# Reading a Designed Interface: Edits to a Minibinder Against a DUF1232 Domain

The target is a bacterial DUF1232 domain-containing protein, and the binder is a 69-residue minibinder.

Target sequence: MAAHIEVFKGWAETIRQDIDAFKAVLESAKADASSRRFAGGALSYLVSRMDLVPDWNEGIGVLDDVMVLRVCAQLTQGCDRGTLPTSVEVSLERMANEADKITAFVGGALYDRLRAYCARLVDQSVRGRTPAQLAEDATARKALYAEIDDEIKRTVPIVINDPVDAEVRLKAYLTHKLK

Starting binder sequence: QRVEFTPEELRLMRNVYLEFAEDGDFDEDDLKELIRLAFAEDASEEEVDRMLDQFFRALDEYLRERRAQ

In silico complex, binder last:
Amino acid sequence: MAAHIEVFKGWAETIRQDIDAFKAVLESAKADASSRRFAGGALSYLVSRMDLVPDWNEGIGVLDDVMVLRVCAQLTQGCDRGTLPTSVEVSLERMANEADKITAFVGGALYDRLRAYCARLVDQSVRGRTPAQLAEDATARKALYAEIDDEIKRTVPIVINDPVDAEVRLKAYLTHKLK
Amino acid sequence: QRVEFTPEELRLMRNVYLEFAEDGDFDEDDLKELIRLAFAEDASEEEVDRMLDQFFRALDEYLRERRAQ
């Protein structure tokens, strides 16, 4: 009965498409500053050392990444994203709809704290770069993209041996880190 | 009415608590929220308090048994 954890695990399967969608937003001359900064925050989170679930925690260490991407996609719905390729719009809409599964998993109150955490990513410096700098500096974006590619290439398959335990542990990390 | 943990639920809570206790930051309020999120969504404050008491008694017994071995 751990259907939620298997759904989150499945989200890792589209991570390259998800990343490409945020890259398109971040690079868009027509997207507003808020959209670009949410996209920069989402992409920066993928290379952040100060994440909600430690990367070394096998089985669940990637799940916060895929959750943060969905919440950030939902945040961009409140922004003027301008004109984007159809494939990008489809990916963003899919991720925003998938975020409803996070609410079902953690409830409204903890989801509101997660959403607030994701919104604050626009002000965070990760590896010496802020989302605002990423929106304006192609050299900064190129460095970020290379780091993301390295992280994805190093990602091992997710193996969840005890889904009930994994769900309890994931909820515990979120409860603790999102105080 | 949820009144107490099952034995399997106590094992899961123990594993999570011991993992986080080494950080020093996982407090009683965190445990109560976790109880509601993972085990007893609609529990009253009194029910959560009873479950928390049950947990700490079981944890104490587990740790004493480990040291006696």

The target site was built mostly from helices. Phe105, Val106, Ala109 and Leu110 offered a greasy patch, with Arg113 close by in sequence. A second stretch ran from Asp165 through Val168, Arg169, Lys171, Ala172, Tyr173 and Thr175 to His176, mixing greasy, aromatic and charged side chains. Loop residues Trp56, Asp162 and Lys179 completed the site. The binder met it with two helices and the loop joining them.

Every structure and every verdict on binding below was computed; none was measured in an experiment. Each candidate carried one or more edits to the running best, which at the outset was the starting design.

## 1. Asp25Gly

Consider Asp25Gly, in the loop between the binder's helices. Relative to the running best, the predicted affinity of this binder for the target was raised, and the edit was carried forward. The model of the starting design was too uncertain to show what Asp25 had been doing. With Gly25 in place, the residue's backbone hydrogen-bonded to the target's His176. Glycine has no side chain and carries no charge, which may have let the loop settle more easily against the target, though without a reliable earlier model that remains a guess.

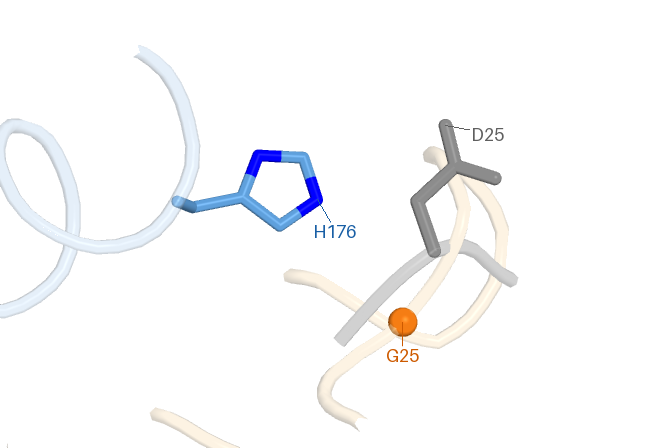
Close-up of Asp25Gly, with the old side chain in gray, the new one in orange and the target's His176 in blue. Only one of the repeated predictions is pictured each time, with dashes for its possible hydrogen bonds; a bond that most other predictions lack is treated as absent in the text.

## 2. Arg11Met/Gly25Glu/Phe26Pro

Annotation for Arg11Met/Gly25Glu/Phe26Pro: predicted to be strongly affinity-reducing. The running best was kept. In it, Arg11 on helix 1 made only slight contact with the target's Asp162, the backbone of Gly25 hydrogen-bonded to His176, and the Phe26 ring lay against Ala172 and His176. The new model was too uncertain for any replacement contacts to be read. Proline is much smaller than phenylalanine and has no aromatic ring, so lost packing in the loop probably contributed. Glu25 also returned an acidic side chain to a position where removing one had just been favored. The three edits came together, so their shares cannot be separated.

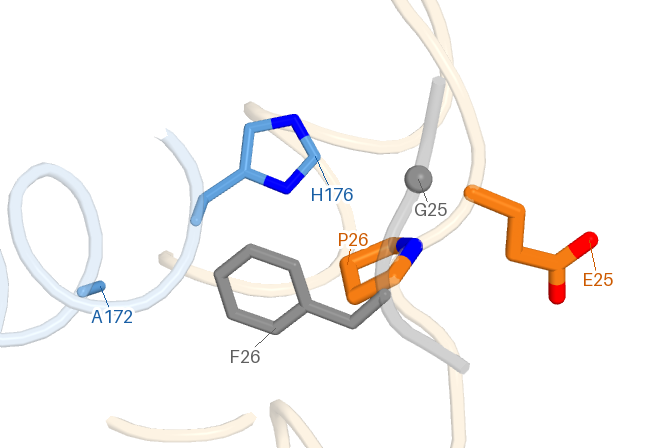
Close-up of Phe26Pro and Gly25Glu, with the target's Ala172 and His176.

## 3. Val16Ile

On its own, the Val16Ile variant was predicted to bind the target about as tightly as the running best, so it was not adopted. Residue 16 sits on helix 1, where both valine and isoleucine rested against the target's Arg169 and Ala172. Elsewhere the binder's Asp23 gained a hydrogen bond to His176 and Ala38 came to rest on Val168, while the backbone bond from Gly25 to His176 and the packing of Asp30 on Lys179 disappeared. Both side chains are greasy and differ by a single carbon, which may be why so little changed.

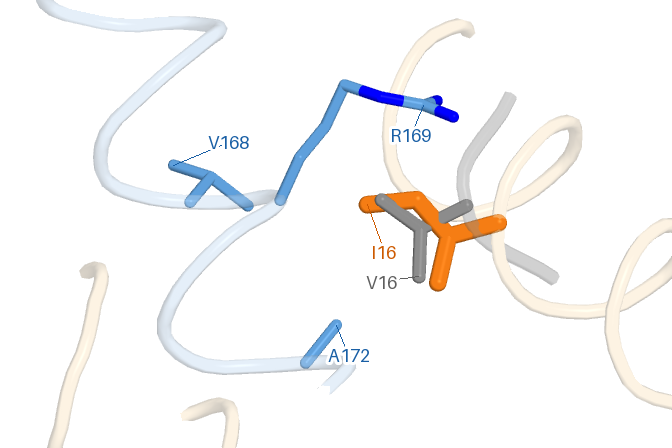
Close-up of Val16Ile, with the target's Val168, Arg169 and Ala172.

## 4. Arg11Tyr/Phe20His/Glu33Asp

Consider Arg11Tyr/Phe20His/Glu33Asp, two edits on helix 1 and one on helix 2. Relative to the running best, predicted affinity was lowered, and the candidate was dropped. Before the edits, Arg11 grazed the target's Asp162, Phe20 packed against Ala172, Tyr173 and His176, and Glu33 formed a salt bridge with Arg113 while resting on Thr175. None of the new side chains had contacts that could be read with confidence. Histidine is smaller and more polar than phenylalanine, so weaker packing at position 20 is a reasonable suspicion. Aspartate kept the charge of Glu33 on a shorter side chain. The test could not say which edit mattered most.

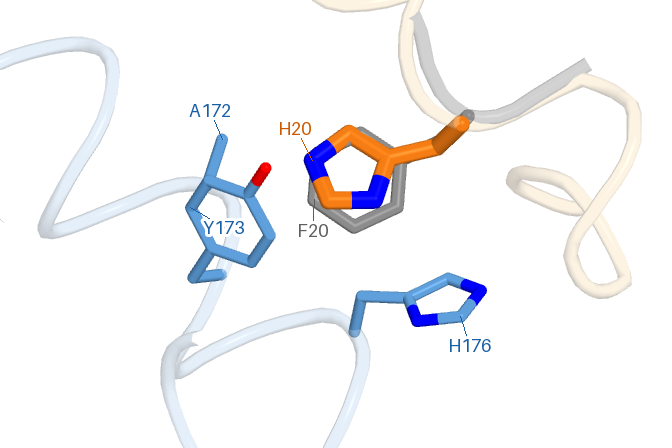
Close-up of Phe20His, with the target's Ala172, Tyr173 and His176.

## 5. Asp30Ser/Leu37Arg/Phe39Arg

Annotation for Asp30Ser/Leu37Arg/Phe39Arg, all on helix 2: affinity-reducing by prediction, and by a large margin. The running best stayed in place. There, Asp30 had packed against the target's Lys179 and formed a salt bridge with it, Leu37 had rested on Val106 with its backbone hydrogen-bonded to Lys171, and Phe39 had covered Val168. No dependable contacts could be read afterwards. The likely problem was charge: the edits removed an acid that faced a lysine and put two arginines where greasy side chains had met a partly greasy, partly basic surface. How much each edit cost is unknown.

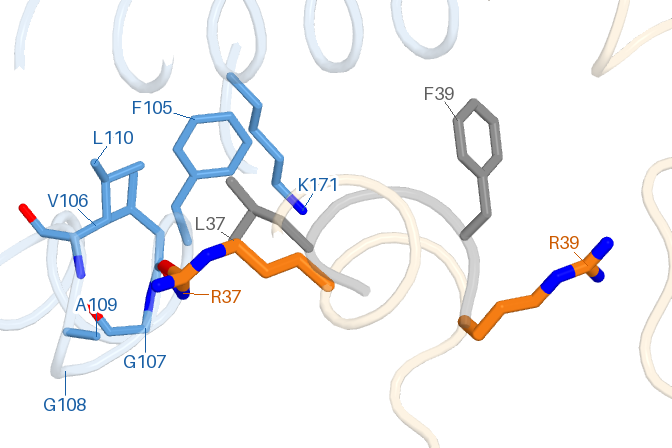
Close-up of Leu37Arg and Phe39Arg, with target residues Phe105, Val106, Gly107, Gly108, Ala109, Leu110 and Lys171.

## 6. Leu34Met

Taken by itself, the Leu34Met variant was modelled as binding the target about as tightly as the running best, and it was set aside. Leu34, on helix 2, lay against the target's Lys171 and Ala172. Met34 kept both neighbors and also reached Thr175. The two side chains are similar in size and both greasy, which fits the level result; the extra contact brought no predicted gain.

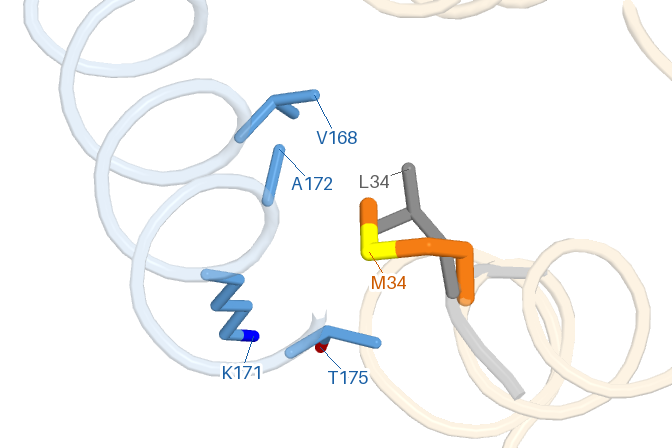
Close-up of Leu34Met, with the target's Val168, Lys171, Ala172 and Thr175.

## 7. Val16Ile/Leu37Ile/Ala38Ser

Consider Val16Ile/Leu37Ile/Ala38Ser, which brought back an earlier edit alongside two on helix 2. Relative to the running best, predicted affinity was raised, and all three edits were carried forward. Position 16 exchanged contact with the target's Ala172 for contact with Val168, keeping Arg169. Ile37 held on to Val106 and the backbone hydrogen bond to Lys171, and now packed on Lys171 as well. Position 38 went from a glancing touch on Val168 and Lys171 to firmer packing on Val168, and Asp30 gained contact with Thr175. Val16Ile had made little difference alone, so the gain may have come from the helix 2 edits or from the combination; no variant separated them.

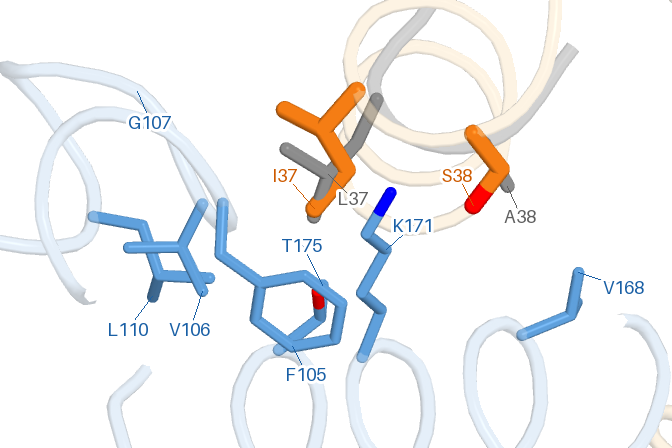
Close-up of Leu37Ile and Ala38Ser, with target residues Phe105, Val106, Gly107, Leu110, Val168, Lys171 and Thr175.

## 8. Ile16Ser

Annotation for Ile16Ser: strongly affinity-reducing, as computed. The running best kept its isoleucine. Ile16 had packed on the target's Val168 and Arg169, whereas Ser16 made only faint contact with those two and Ala172. The hydrogen bond from the binder's Glu19 to Tyr173 was lost as well. Serine is small and polar, so it probably could not replace the greasy surface that valine and isoleucine both supplied here.

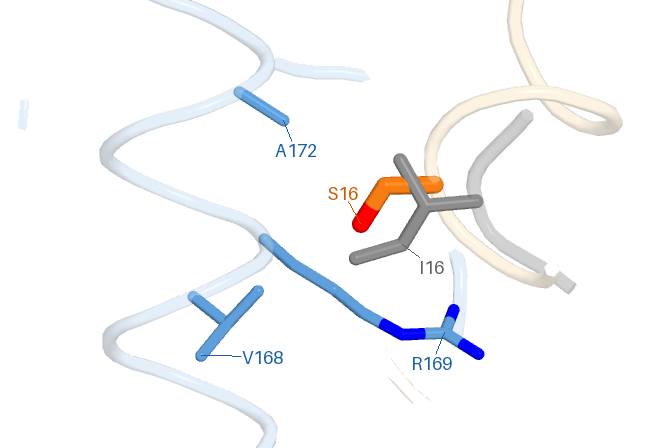
Close-up of Ile16Ser, with the target's Val168, Arg169 and Ala172.

## 9. Ile37Val

By itself, the Ile37Val variant was predicted to bind the target less tightly than the running best, and Ile37 was retained. Val37 preserved the backbone hydrogen bond to Lys171 and the packing on that residue, but lost its contact with Val106. Asp30 also let go of Thr175. Valine is one carbon smaller than isoleucine, and that missing bulk may explain the lost contact with Val106.

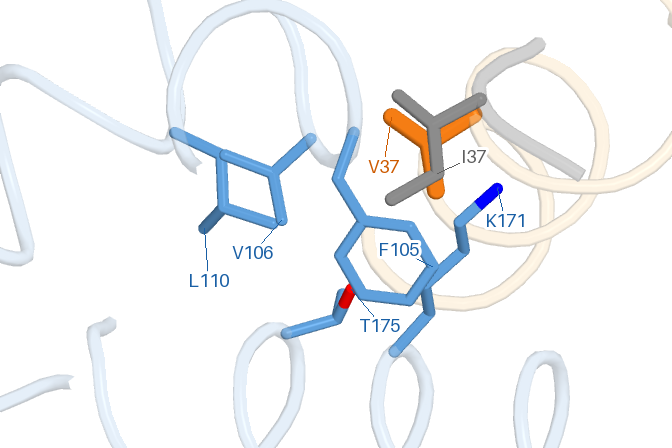
Close-up of Ile37Val, with the target's Phe105, Val106, Leu110, Lys171 and Thr175.

## 10. Leu12Trp/Glu19Trp/Phe20Thr

Consider Leu12Trp/Glu19Trp/Phe20Thr, three edits on helix 1. Relative to the running best, predicted affinity was lowered severely, and none was kept. Leu12 had packed on the target's Asp165 and Val168. Glu19 had paired with Arg169 in a salt bridge and hydrogen-bonded to Tyr173. Phe20 had covered Ala172, Tyr173 and His176. The model of the variant gave no reliable replacements. The edits removed a negative charge facing an arginine and an aromatic ring facing a greasy and aromatic patch, and either loss could have hurt. Tryptophan's bulk at position 12 may have done so too.

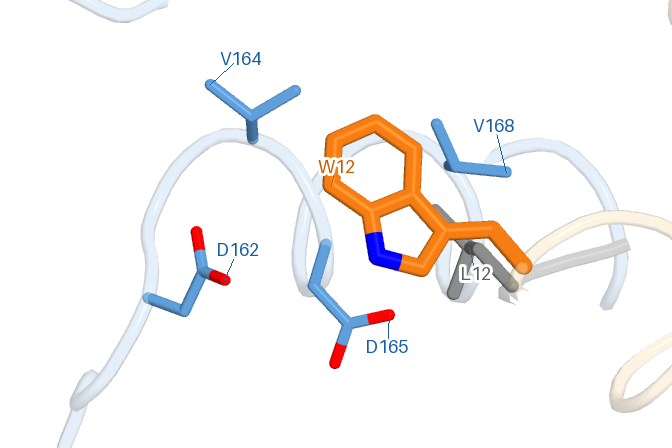
Close-up of Leu12Trp, with the target's Asp162, Val164, Asp165 and Val168.

## 11. Phe20Tyr

Annotation for Phe20Tyr: affinity-enhancing, by prediction. Tyr20 joined the running best. The contacts do not plainly explain why. Phe20 had packed on the target's Ala172, Tyr173 and His176, while Tyr20 kept only His176. Nearby, Leu12 gained Arg169, Ile16 gained Ala172, and the backbone of Gly24 hydrogen-bonded to Lys179. Against that, Glu19 lost its hydrogen bond to Tyr173, Asp23 its salt bridge with Lys177, and Gly25 its backbone bond to His176. Tyrosine keeps the aromatic ring and adds a polar hydroxyl, which may suit this mixed surface better.

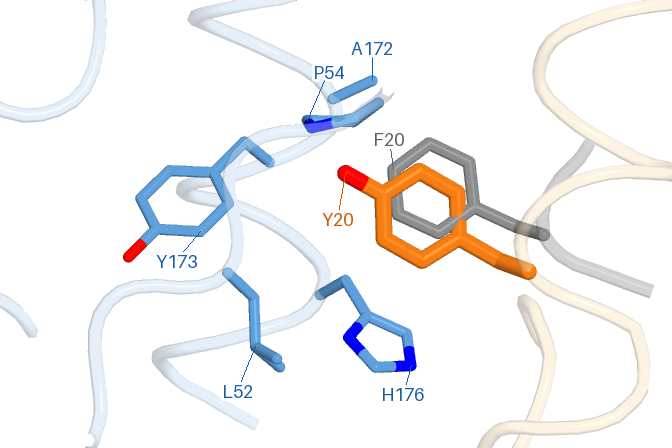
Close-up of Phe20Tyr, with the target's Leu52, Pro54, Ala172, Tyr173 and His176.

## 12. Tyr20Met

As a single edit, Tyr20Met was predicted to bind the target far less tightly than the running best, so Tyr20 stayed. Yet Met20 touched Ala172 and Tyr173 as well as His176, and salt bridges appeared from Asp23 to Lys177 and from Glu33 to Arg113. Glu19 also regained its hydrogen bond to Tyr173. The losses were Leu12 on Arg169, Ile16 on Ala172, and the backbone bond from Gly24 to Lys179. The contact list alone does not account for so large a drop. Methionine is greasy but not aromatic, so the ring itself may matter.

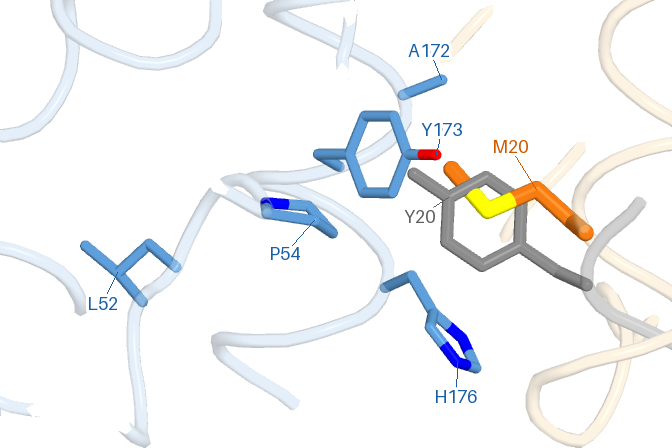
Close-up of Tyr20Met, with the target's Leu52, Pro54, Ala172, Tyr173 and His176.

## 13. Leu12Ala

Consider Leu12Ala, on helix 1. Relative to the running best, predicted affinity was lowered by a wide margin, and leucine was kept. Leu12 had packed on the target's Asp165, Val168 and Arg169; for Ala12, no contacts could be read with confidence. Alanine is greasy but much smaller, so it probably left part of that surface uncovered.

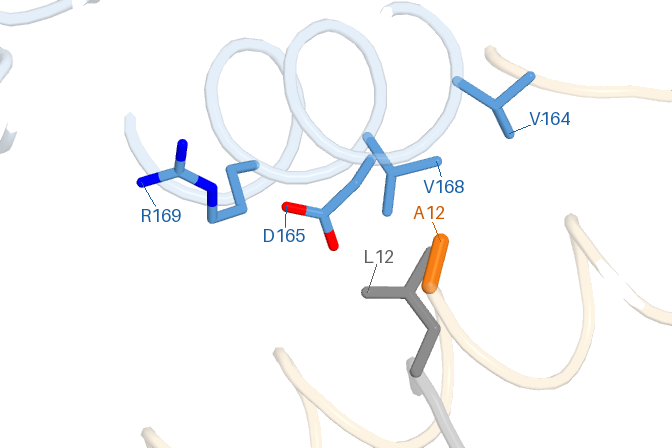
Close-up of Leu12Ala, with the target's Val164, Asp165, Val168 and Arg169.

## 14. Glu8Arg/Asp23Ile/Asp27Thr

Annotation for Glu8Arg/Asp23Ile/Asp27Thr: affinity-enhancing, as modelled. All three edits entered the running best. Glu8, on helix 1, had no lasting contact with the target, while Arg8 formed salt bridges with Asp162 and Asp165. In the loop, Ile23 kept what Asp23 had: packing on His176 and a backbone hydrogen bond to it. Position 27 made no steady contact before or after. Glu33 gained a salt bridge with Arg113, and Gly24 lost its backbone bond to Lys179. Swapping a negative charge for a positive one opposite two acids offers a sensible partial explanation, but the edits were never tested apart.

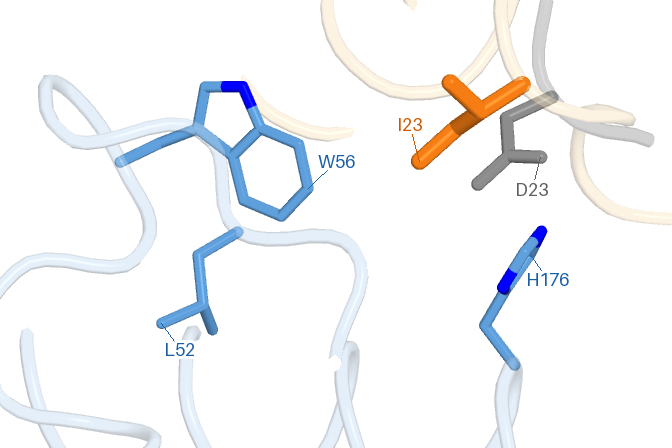
Close-up of Asp23Ile, with the target's Leu52, Trp56 and His176.

## 15. Tyr20Met

Made again, now on the updated running best, the lone Tyr20Met edit was once more predicted to bind the target far less tightly, and it was rejected. Tyr20 had packed on Tyr173 and His176; Met20 covered both and added Ala172. Leu34 also gained Val168. Meanwhile Arg8 lost its salt bridge with Asp165, Leu12 its contact with Arg169, and Ile16 its contact with Ala172. The repeated result again suggests that greasy contact could not stand in for an aromatic ring.

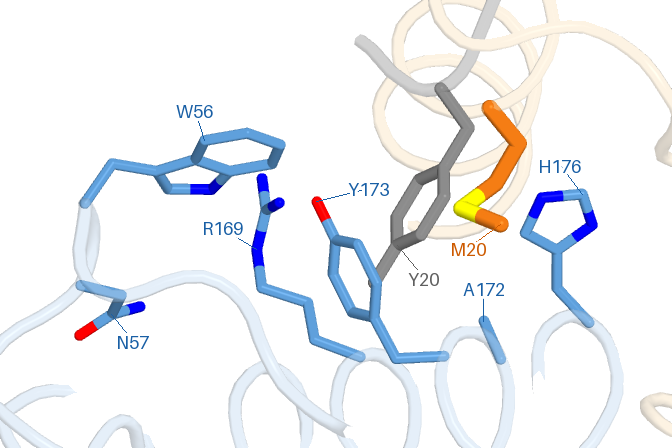
Close-up of Tyr20Met, with the target's Trp56, Asn57, Arg169, Ala172, Tyr173 and His176.

## 16. Leu12Val

Consider Leu12Val, a milder trim at a position already tested. Relative to the running best, predicted affinity was lowered, and Leu12 remained. Val12 still packed on the target's Asp165 and Val168 but no longer reached Arg169. Arg8 lost its salt bridge with Asp165, and Ser38 its packing on Val168. Valine is shorter than leucine, which may account for the lost reach.

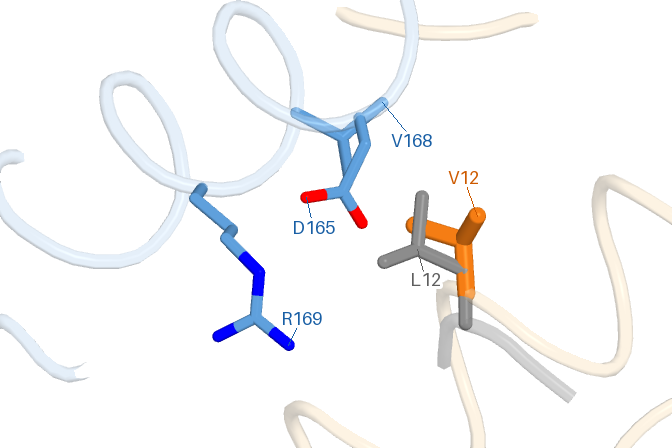
Close-up of Leu12Val, with the target's Asp165, Val168 and Arg169.

## The final design

The overall best was the candidate carrying Glu8Arg/Asp23Ile/Asp27Thr on top of the edits kept earlier: Asp25Gly, Val16Ile, Leu37Ile, Ala38Ser and Phe20Tyr. It was predicted to bind far better than the starting design, and its modelled interface was confident.

Final binder sequence: QRVEFTPRELRLMRNIYLEYAEIGGFTEDDLKELIRISFAEDASEEEVDRMLDQFFRALDEYLRERRAQ

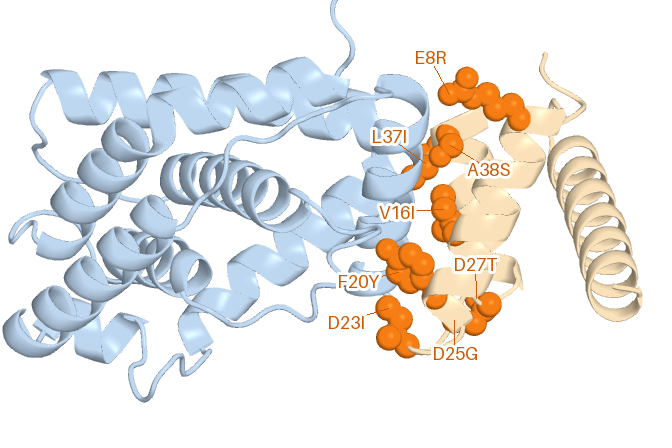
The whole final complex, with the target in pale blue, the binder in pale orange and the side chains that differ from the start as orange spheres.

## What this target wants from a binder

The predictions favored a greasy core on helix 1. Position 12 wanted leucine, since valine and alanine both did worse, and position 16 wanted valine or isoleucine rather than serine. Position 20 favored tyrosine over phenylalanine, and methionine failed there twice.

On helix 2, position 37 favored isoleucine over valine, and position 34 accepted leucine or methionine. Phe39 covered Val168. Arginines at 37 and 39 are best avoided, although they were tested only together and alongside the loss of Asp30.

Charge should complement the target. In the final model, Arg8 faced Asp162 and Asp165, while Glu19, Asp30 and Glu33 faced Arg169, Lys179 and Arg113. In the loop, glycine was favored over aspartate at position 25, and Phe26 packed on Ala172 and His176. The evidence against replacing Phe26, Glu19 or Asp30 came only from combined edits, so those lessons are more tentative.